Reading a Nanobody Interface on the Bacterial Protein ChaB

The target is ChaB, annotated as a cation transport regulator, from the bacterium Janthinobacterium; the sequence used here may be only one domain of it. The binder is a nanobody, a single antibody domain that reaches its target mainly through three loops, CDR1, CDR2 and CDR3. Everything below, structures and outcomes alike, is computed by a prediction model, and none of it has been tested at the bench.

Target sequence: MNKQTEATAEERELIFQRSLSYRQAEKDLQGARDGEGEEAAKAAHKAARNKWRDATDQVARKYEVPRREPP

Starting nanobody: QVKLEESGGGSVQTGGSLRLTCAASGRTISGYVMGWFRQAPGKEREFVSGISSTGRPLGYADSVKGRFTISRDNAKNTVDLQMNSLKPEDTAIYYCAAMDLDYLYPGGDIFAYWGQGTQVTVSS

Predicted starting complex, target first:
Amino acid sequence: MNKQTEATAEERELIFQRSLSYRQAEKDLQGARDGEGEEAAKAAHKAARNKWRDATDQVARKYEVPRREPP
Amino acid sequence: QVKLEESGGGSVQTGGSLRLTCAASGRTISGYVMGWFRQAPGKEREFVSGISSTGRPLGYADSVKGRFTISRDNAKNTVDLQMNSLKPEDTAIYYCAAMDLDYLYPGGDIFAYWGQGTQVTVSS
Repeated sequence: MNKQTEATAEERELIFQRSLSYRQAEKDLQGARDGEGEEAAKAAHKAARNKWRDATDQVARKYEVPRREPP
Repeated sequence: QVKLEESGGGSVQTGGSLRLTCAASGRTISGYVMGWFRQAPGKEREFVSGISSTGRPLGYADSVKGRFTISRDNAKNTVDLQMNSLKPEDTAIYYCAAMDLDYLYPGGDIFAYWGQGTQVTVSS
């Protein structure tokens, strides 16, 4: 049985916060496209994506979480 | 499986208030991070607010800060969104969602369970 439902409250909250930051960075980049501030928005987006990937990768390895396949 | 059902939507005038409730069944939501999202016609679904398993707000969209308050009642197995000072731009279908780490997509959504949505319409 997959044990991913036993992730701690702290692990869940960290992933949620990084997902929120990643979504915000993606929105900010879309708003800055082809304009002043685009390079800063690209850097922030990359950093937020990397933090999100780090947190979700650690949980996936620790609990052997399967990925959901698209229909 | 968690089943989510939103209620409390309706039509109000600018400046009015509504309280949305997300009722969960099939499983307690006491261990889940929960969120509210909304989707206006012709727009992408956007994050509105989130709340931790212990009832601490985890964020609000900038457009709703100071006007909306998220809360939860684990004994009733519900999450609420109090919406004050409503504006026409708050018109949307509002969705409740539960985060579950059973499913991970590359770059994807981490919310596994979604309600059917409740319509909120704010007229001038």

Residues are numbered sequentially along each chain. In the starting model, the site centers on a helix of the target, where F16 is surrounded by the nanobody's V33, F47, L58, M99 and F111. Charged target residues lie close by: E13 near the nanobody's S52, and R23 in a salt bridge with its D109. Farther along, L104 of CDR3 rests on the target's T56, A60 and V65, while Y103 and Y105 lie against the target's R68. Each trial replaces one or more nanobody residues in the current lead, and a variant predicted to do better becomes the new lead.

The first trial is P to W at position 106, in CDR3. It is predicted to be harmless, with no real gain or loss, so P106 stays. The proline only grazes the target's W52, and the tryptophan has no reliably modelled position. With so little contact at stake, a neutral result is unsurprising.

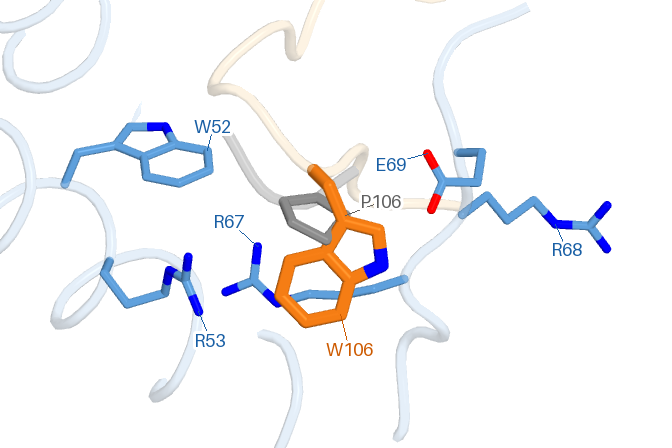
Close-up of P106W, with the old side chain in gray, the new one in orange and target residues including W52, R67 and R68 in blue. In every panel, a dashed line is a polar contact in that particular model; the discussion ignores those that don't recur across predictions.

The second trial is L to V at position 104, also in CDR3. Computed binding goes down, and L104 is kept. The leucine sits against the target's T56, A60 and V65; the model does not place the valine with confidence. Valine is just as greasy but shorter, so it probably fills this patch less well.

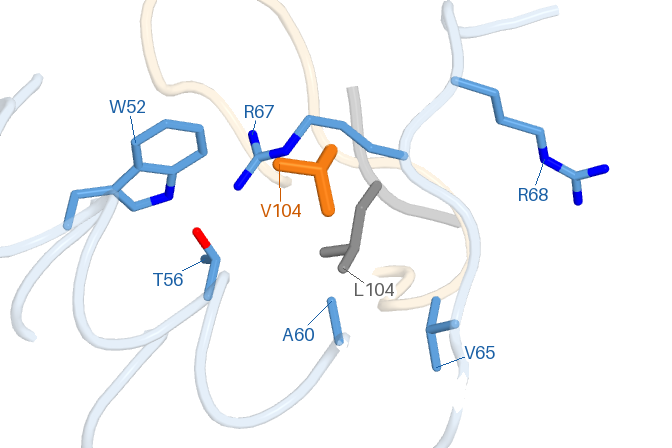
Close-up of L104V, with target residues including T56, A60 and V65.

Next comes L to P at position 58, in CDR2. This is predicted to be harmful, and the leucine remains. L58 covers the target's F16, and its backbone hydrogen-bonds to Q17. The proline's contacts are uncertain, but a rigid ring is likely a poor stand-in for a flexible leucine side chain.

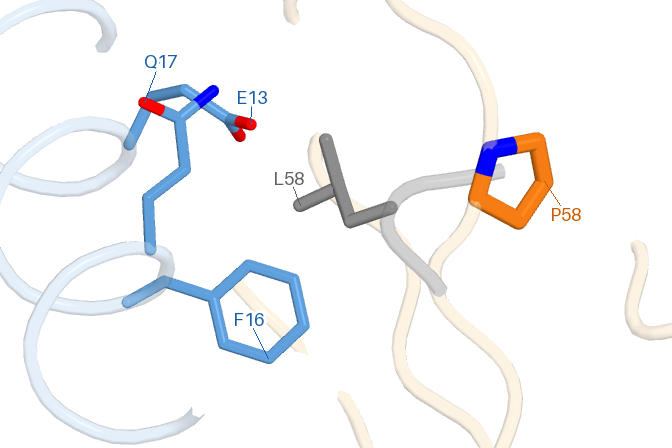
Close-up of L58P, with the target's E13, F16 and Q17.

The fourth trial is R to K at position 56, again in CDR2. Predicted affinity increases, and K56 enters the current lead. The arginine has no steady contact with the target, whereas the lysine forms a salt bridge with the target's E13. Both side chains are positive, so charge alone cannot be the difference; perhaps lysine's shape suits this spot better.

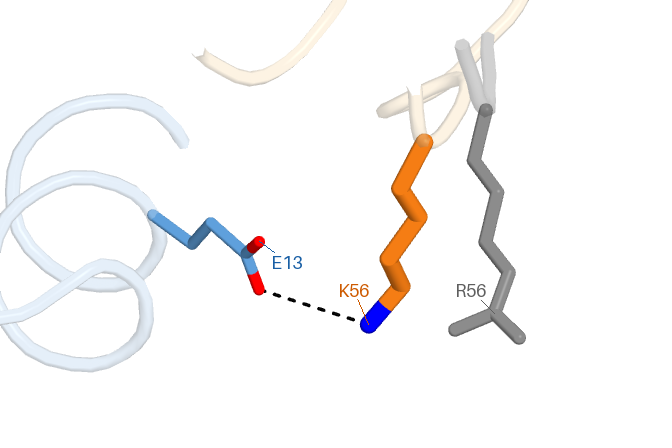
Close-up of R56K, with the target's E13.

Now Y to E at position 32, in CDR1. Computed binding goes down, so the tyrosine stays. Y32 lies against the target's Q4, and the glutamate's own contacts cannot be read with confidence. In this setting, the lost aromatic surface is probably not repaid by the new negative charge.

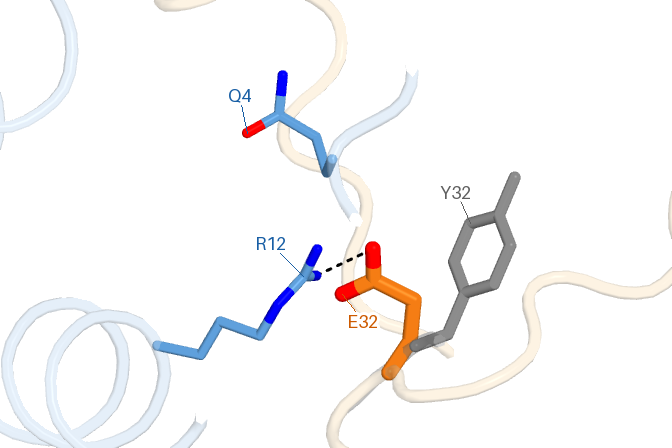
Close-up of Y32E, with the target's Q4 and R12.

The sixth trial is D to A at position 102, in CDR3. The replacement is predicted to be harmful, and D102 is retained. The aspartate makes only light contact with the target's K3, Q4, V65 and P66, and the alanine's placement is unclear. Contacts this slight do not explain the drop.

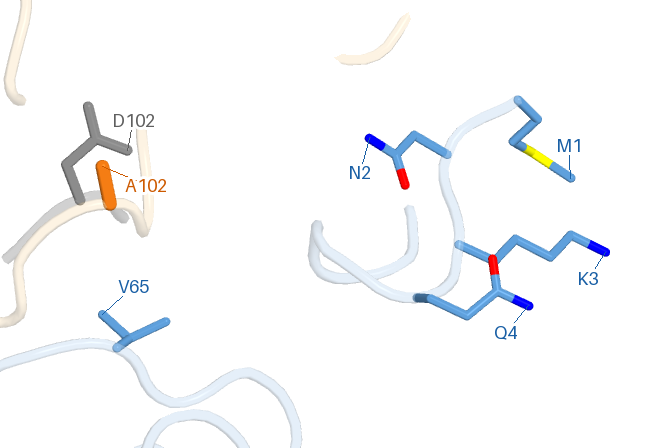
Close-up of D102A, with target residues including K3, Q4 and V65.

Position 58 returns with L to M. Predicted affinity decreases, and the leucine holds its place. In the current lead, L58 touches the target's E13 as well as F16 and keeps its backbone hydrogen bond to Q17; no dependable contacts can be given for the methionine. Since methionine is also hydrophobic, the likelier issue is shape: its longer, unbranched chain may fit less neatly.

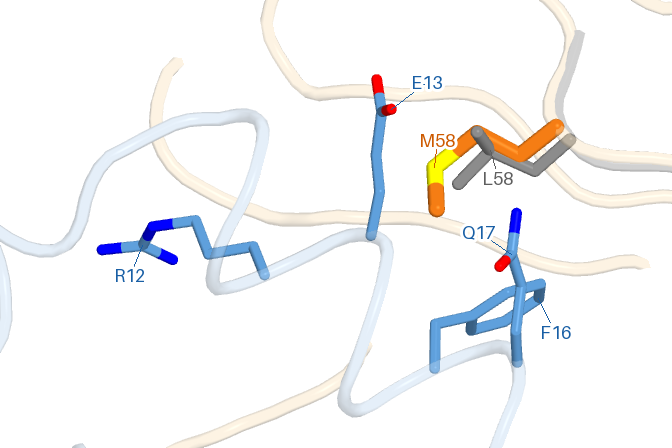
Close-up of L58M, with the target's R12, E13, F16 and Q17.

The eighth trial is T to A at position 28, in CDR1. Computed binding goes down, and T28 stays. The threonine has no steady contact with the target, and none can be assigned to the alanine. The contacts offer no explanation here.

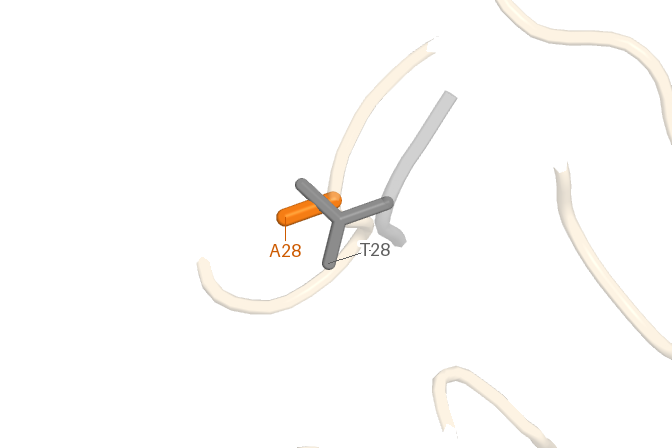
Close-up of T28A, with no target residue near enough to be drawn.

Then Y to F at position 105, in CDR3. It is predicted to be harmful, so the tyrosine remains. In the current lead, Y105 just brushes the target's W52 and R68, and the phenylalanine's pose is uncertain. The two side chains differ only by a hydroxyl group, and the contacts do not show why losing it should matter.

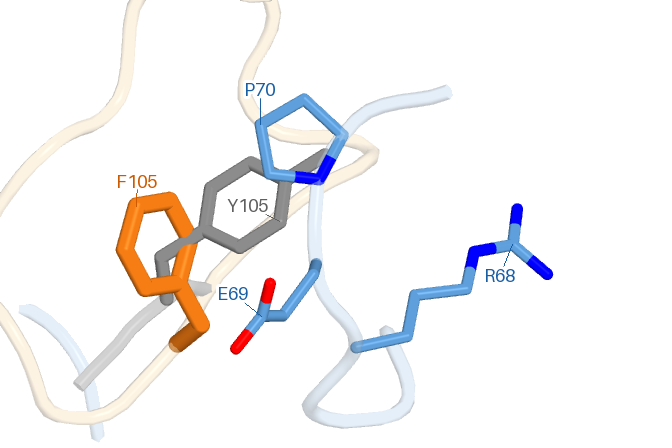
Close-up of Y105F, with the target's R68, E69 and P70.

The tenth trial is S to V at position 52, in CDR2. Predicted affinity decreases by a large margin, and the serine is kept. S52 sits against the target's E13, and the valine has no trustworthy placement. A small polar residue probably suits a charged neighbor better than a bulkier, greasy one.

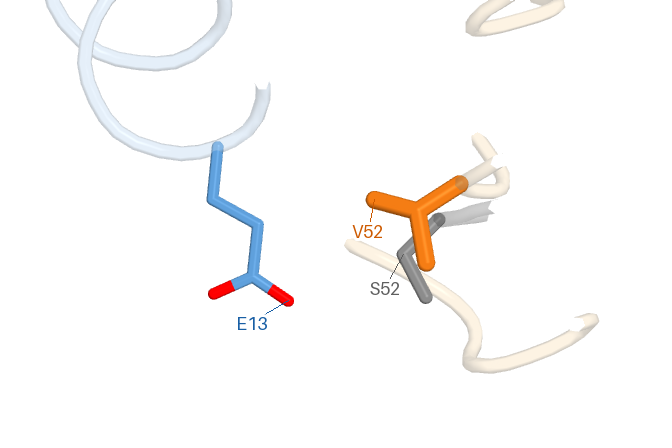
Close-up of S52V, with the target's E13.

Four replacements come together next: G to S at position 31, Y to F at 32 and V to P at 33, all in CDR1, with T to S at 54 in CDR2. Computed binding goes down, and none is carried forward. Before the change, G31 lightly touches the target's Q4 and R12, Y32 lies on Q4, V33 covers F16, and T54 has no steady contact. None of the new residues is placed confidently, and the trial cannot say which one does the damage.

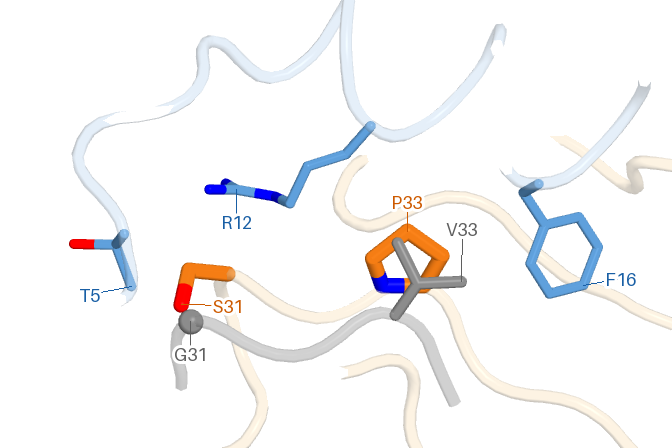
Close-up of G31S and V33P, with the target's T5, R12 and F16.

The twelfth trial takes position 102 from D to F. It is predicted to be harmful, and D102 stays. The aspartate's light touches on the target's K3, Q4, V65 and P66 are as before, and the phenylalanine's contacts are unresolved. Small alanine and large phenylalanine both do worse, so size alone is not the problem; both lose the negative charge, which may matter near K3.

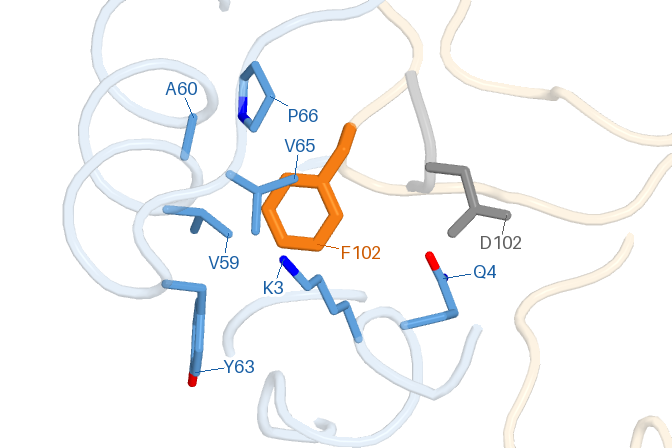
Close-up of D102F, with target residues including K3, Q4, V65 and P66.

Y to W at position 103, in CDR3, follows. Predicted affinity decreases, and the tyrosine is retained. Y103 rests on the target's P66 and R68, while the tryptophan's position is in doubt. Both are aromatic, so the larger ring system may simply be too big for the space.

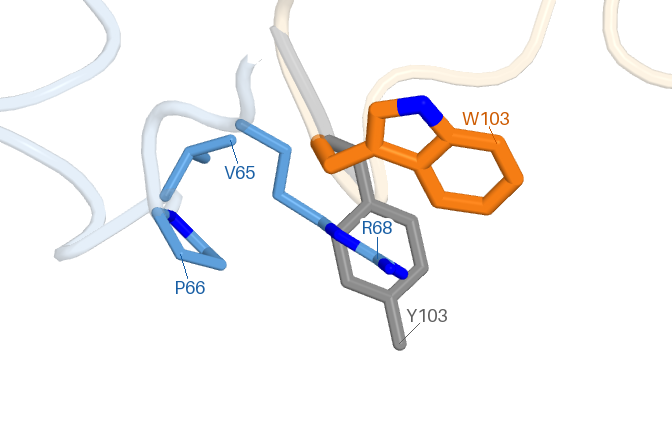
Close-up of Y103W, with the target's V65, P66 and R68.

The fourteenth trial is G to R at position 50, in CDR2. Computed binding goes down sharply, and G50 remains. The glycine only skims the target's F16, and the model gives no sure contacts for the arginine. A long, charged side chain is probably hard to fit in beside that aromatic ring.

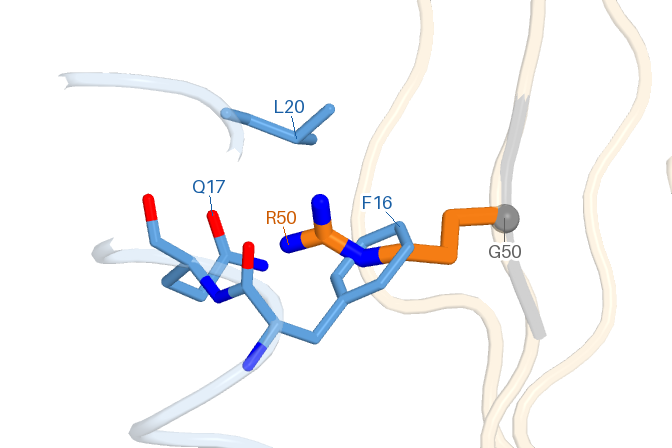
Close-up of G50R, with the variant laid onto the earlier design's pose and the target's F16, Q17 and L20.

Another group of four: R to M at position 27 in CDR1, G to A at 50 and L to M at 58 in CDR2, and D to A at 109 in CDR3. Together they are predicted to be very harmful, and the current lead is unchanged. R27 has no steady contact and G50 only a light one with F16, but L58 holds F16, E13 and Q17, and D109 forms a salt bridge with the target's R23. Alanine cannot form that bridge, which may contribute, and L58M already did worse alone; the shares cannot be separated.

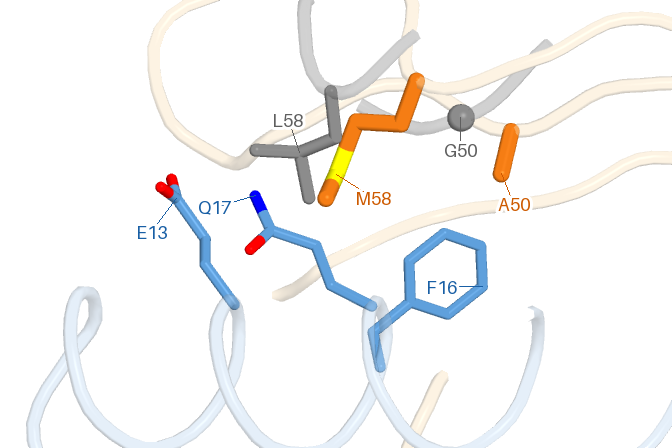
Close-up of L58M and G50A, with the target's E13, F16 and Q17.

The sixteenth trial combines Y to E at position 32 and V to P at 33, in CDR1, with D to A at 102 and A to G at 112, in CDR3. Predicted affinity increases, and all four enter the current lead. E32 now forms a salt bridge with the target's R12, P33 touches R12 as well as F16, and the backbone of A102 hydrogen-bonds to Q4 and R68. G112, like A112, has no steady contact. Nearby, L101 trades I15 for V59, Y103 leaves P66 and L104 leaves A60. Opposite charges at E32 and R12 probably help, yet Y32E and D102A each did worse alone, so the gain belongs to the combination.

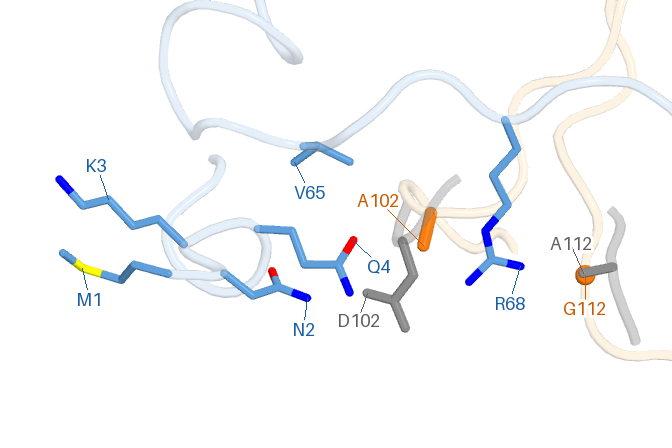
Close-up of D102A and A112G, with target residues including K3, Q4, V65 and R68.

Position 105 comes up again, now Y to G. Computed binding goes up by a large margin, and G105 joins the lead. In this lead, Y105 lies against the target's R68, E69, P70 and P71; the glycine barely meets W52 and P70. Elsewhere, D100 gains a salt bridge with R68, A102 pairs backbone to backbone with R68, and Y103 reaches P70, while M99 lets go of F16 and L104 of T56. Removing the bulky side chain may free the loop to settle differently, which phenylalanine, still bulky, would not do.

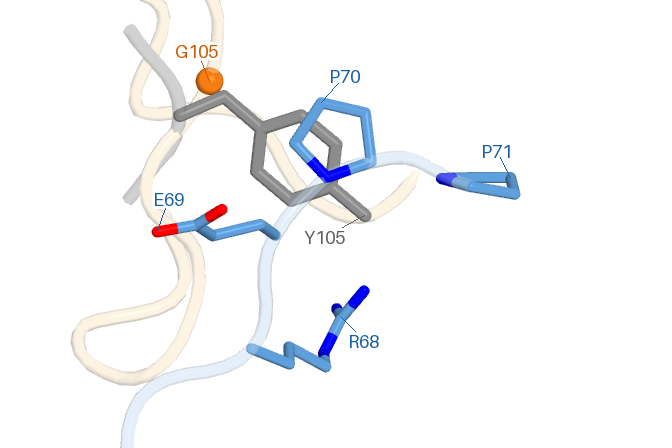
Close-up of Y105G, with the target's R68, E69, P70 and P71.

The trials end here, and the overall best design is this last lead, carrying K56, E32, P33, A102, G112 and G105. It is predicted to bind far better than the start, though the model has only moderate confidence in its interface.

Best design: QVKLEESGGGSVQTGGSLRLTCAASGRTISGEPMGWFRQAPGKEREFVSGISSTGKPLGYADSVKGRFTISRDNAKNTVDLQMNSLKPEDTAIYYCAAMDLAYLGPGGDIFGYWGQGTQVTVSS

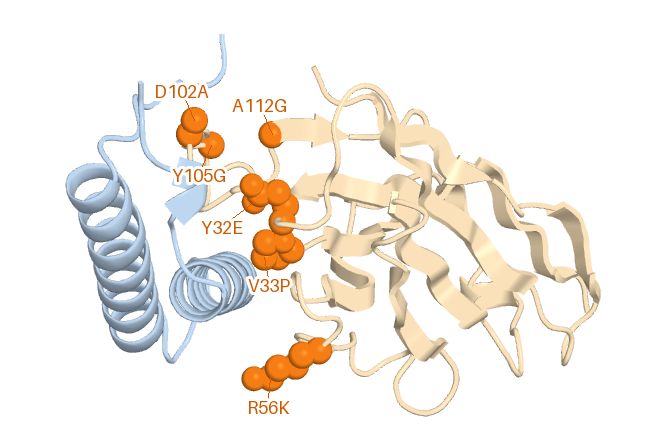
The whole complex, with the target in pale blue, the nanobody in pale orange and the side chains that differ from the start as orange spheres.

What does this target want from a binder? The predictions favor a hydrophobic cover over F16, with leucine at position 58 preferred to methionine or proline; F47 and F111 also sit there, though neither was varied. Beside E13, they favor a small polar serine at 52 and a lysine at 56, and they disfavor valine at 52. Glycine at 50 is best left alone, since arginine there is predicted to be very harmful. Near R12 and R68, acidic side chains look useful, as with E32 and D100, but E32 is predicted to help only alongside its partner replacements, and D100 was never varied. In CDR3, leucine at 104 and tyrosine at 103 are favored over valine and tryptophan, while 106 tolerates tryptophan. Position 105 favors glycine over tyrosine in the later lead, and phenylalanine did no good in the earlier one. Position 102 depends on its surroundings: alanine is predicted to be harmful alone but acceptable in the winning combination. The broad advice is to match charge with opposite charge, keep F16 well covered, avoid bulk where the fit is tight, and retest a replacement when its neighbors change.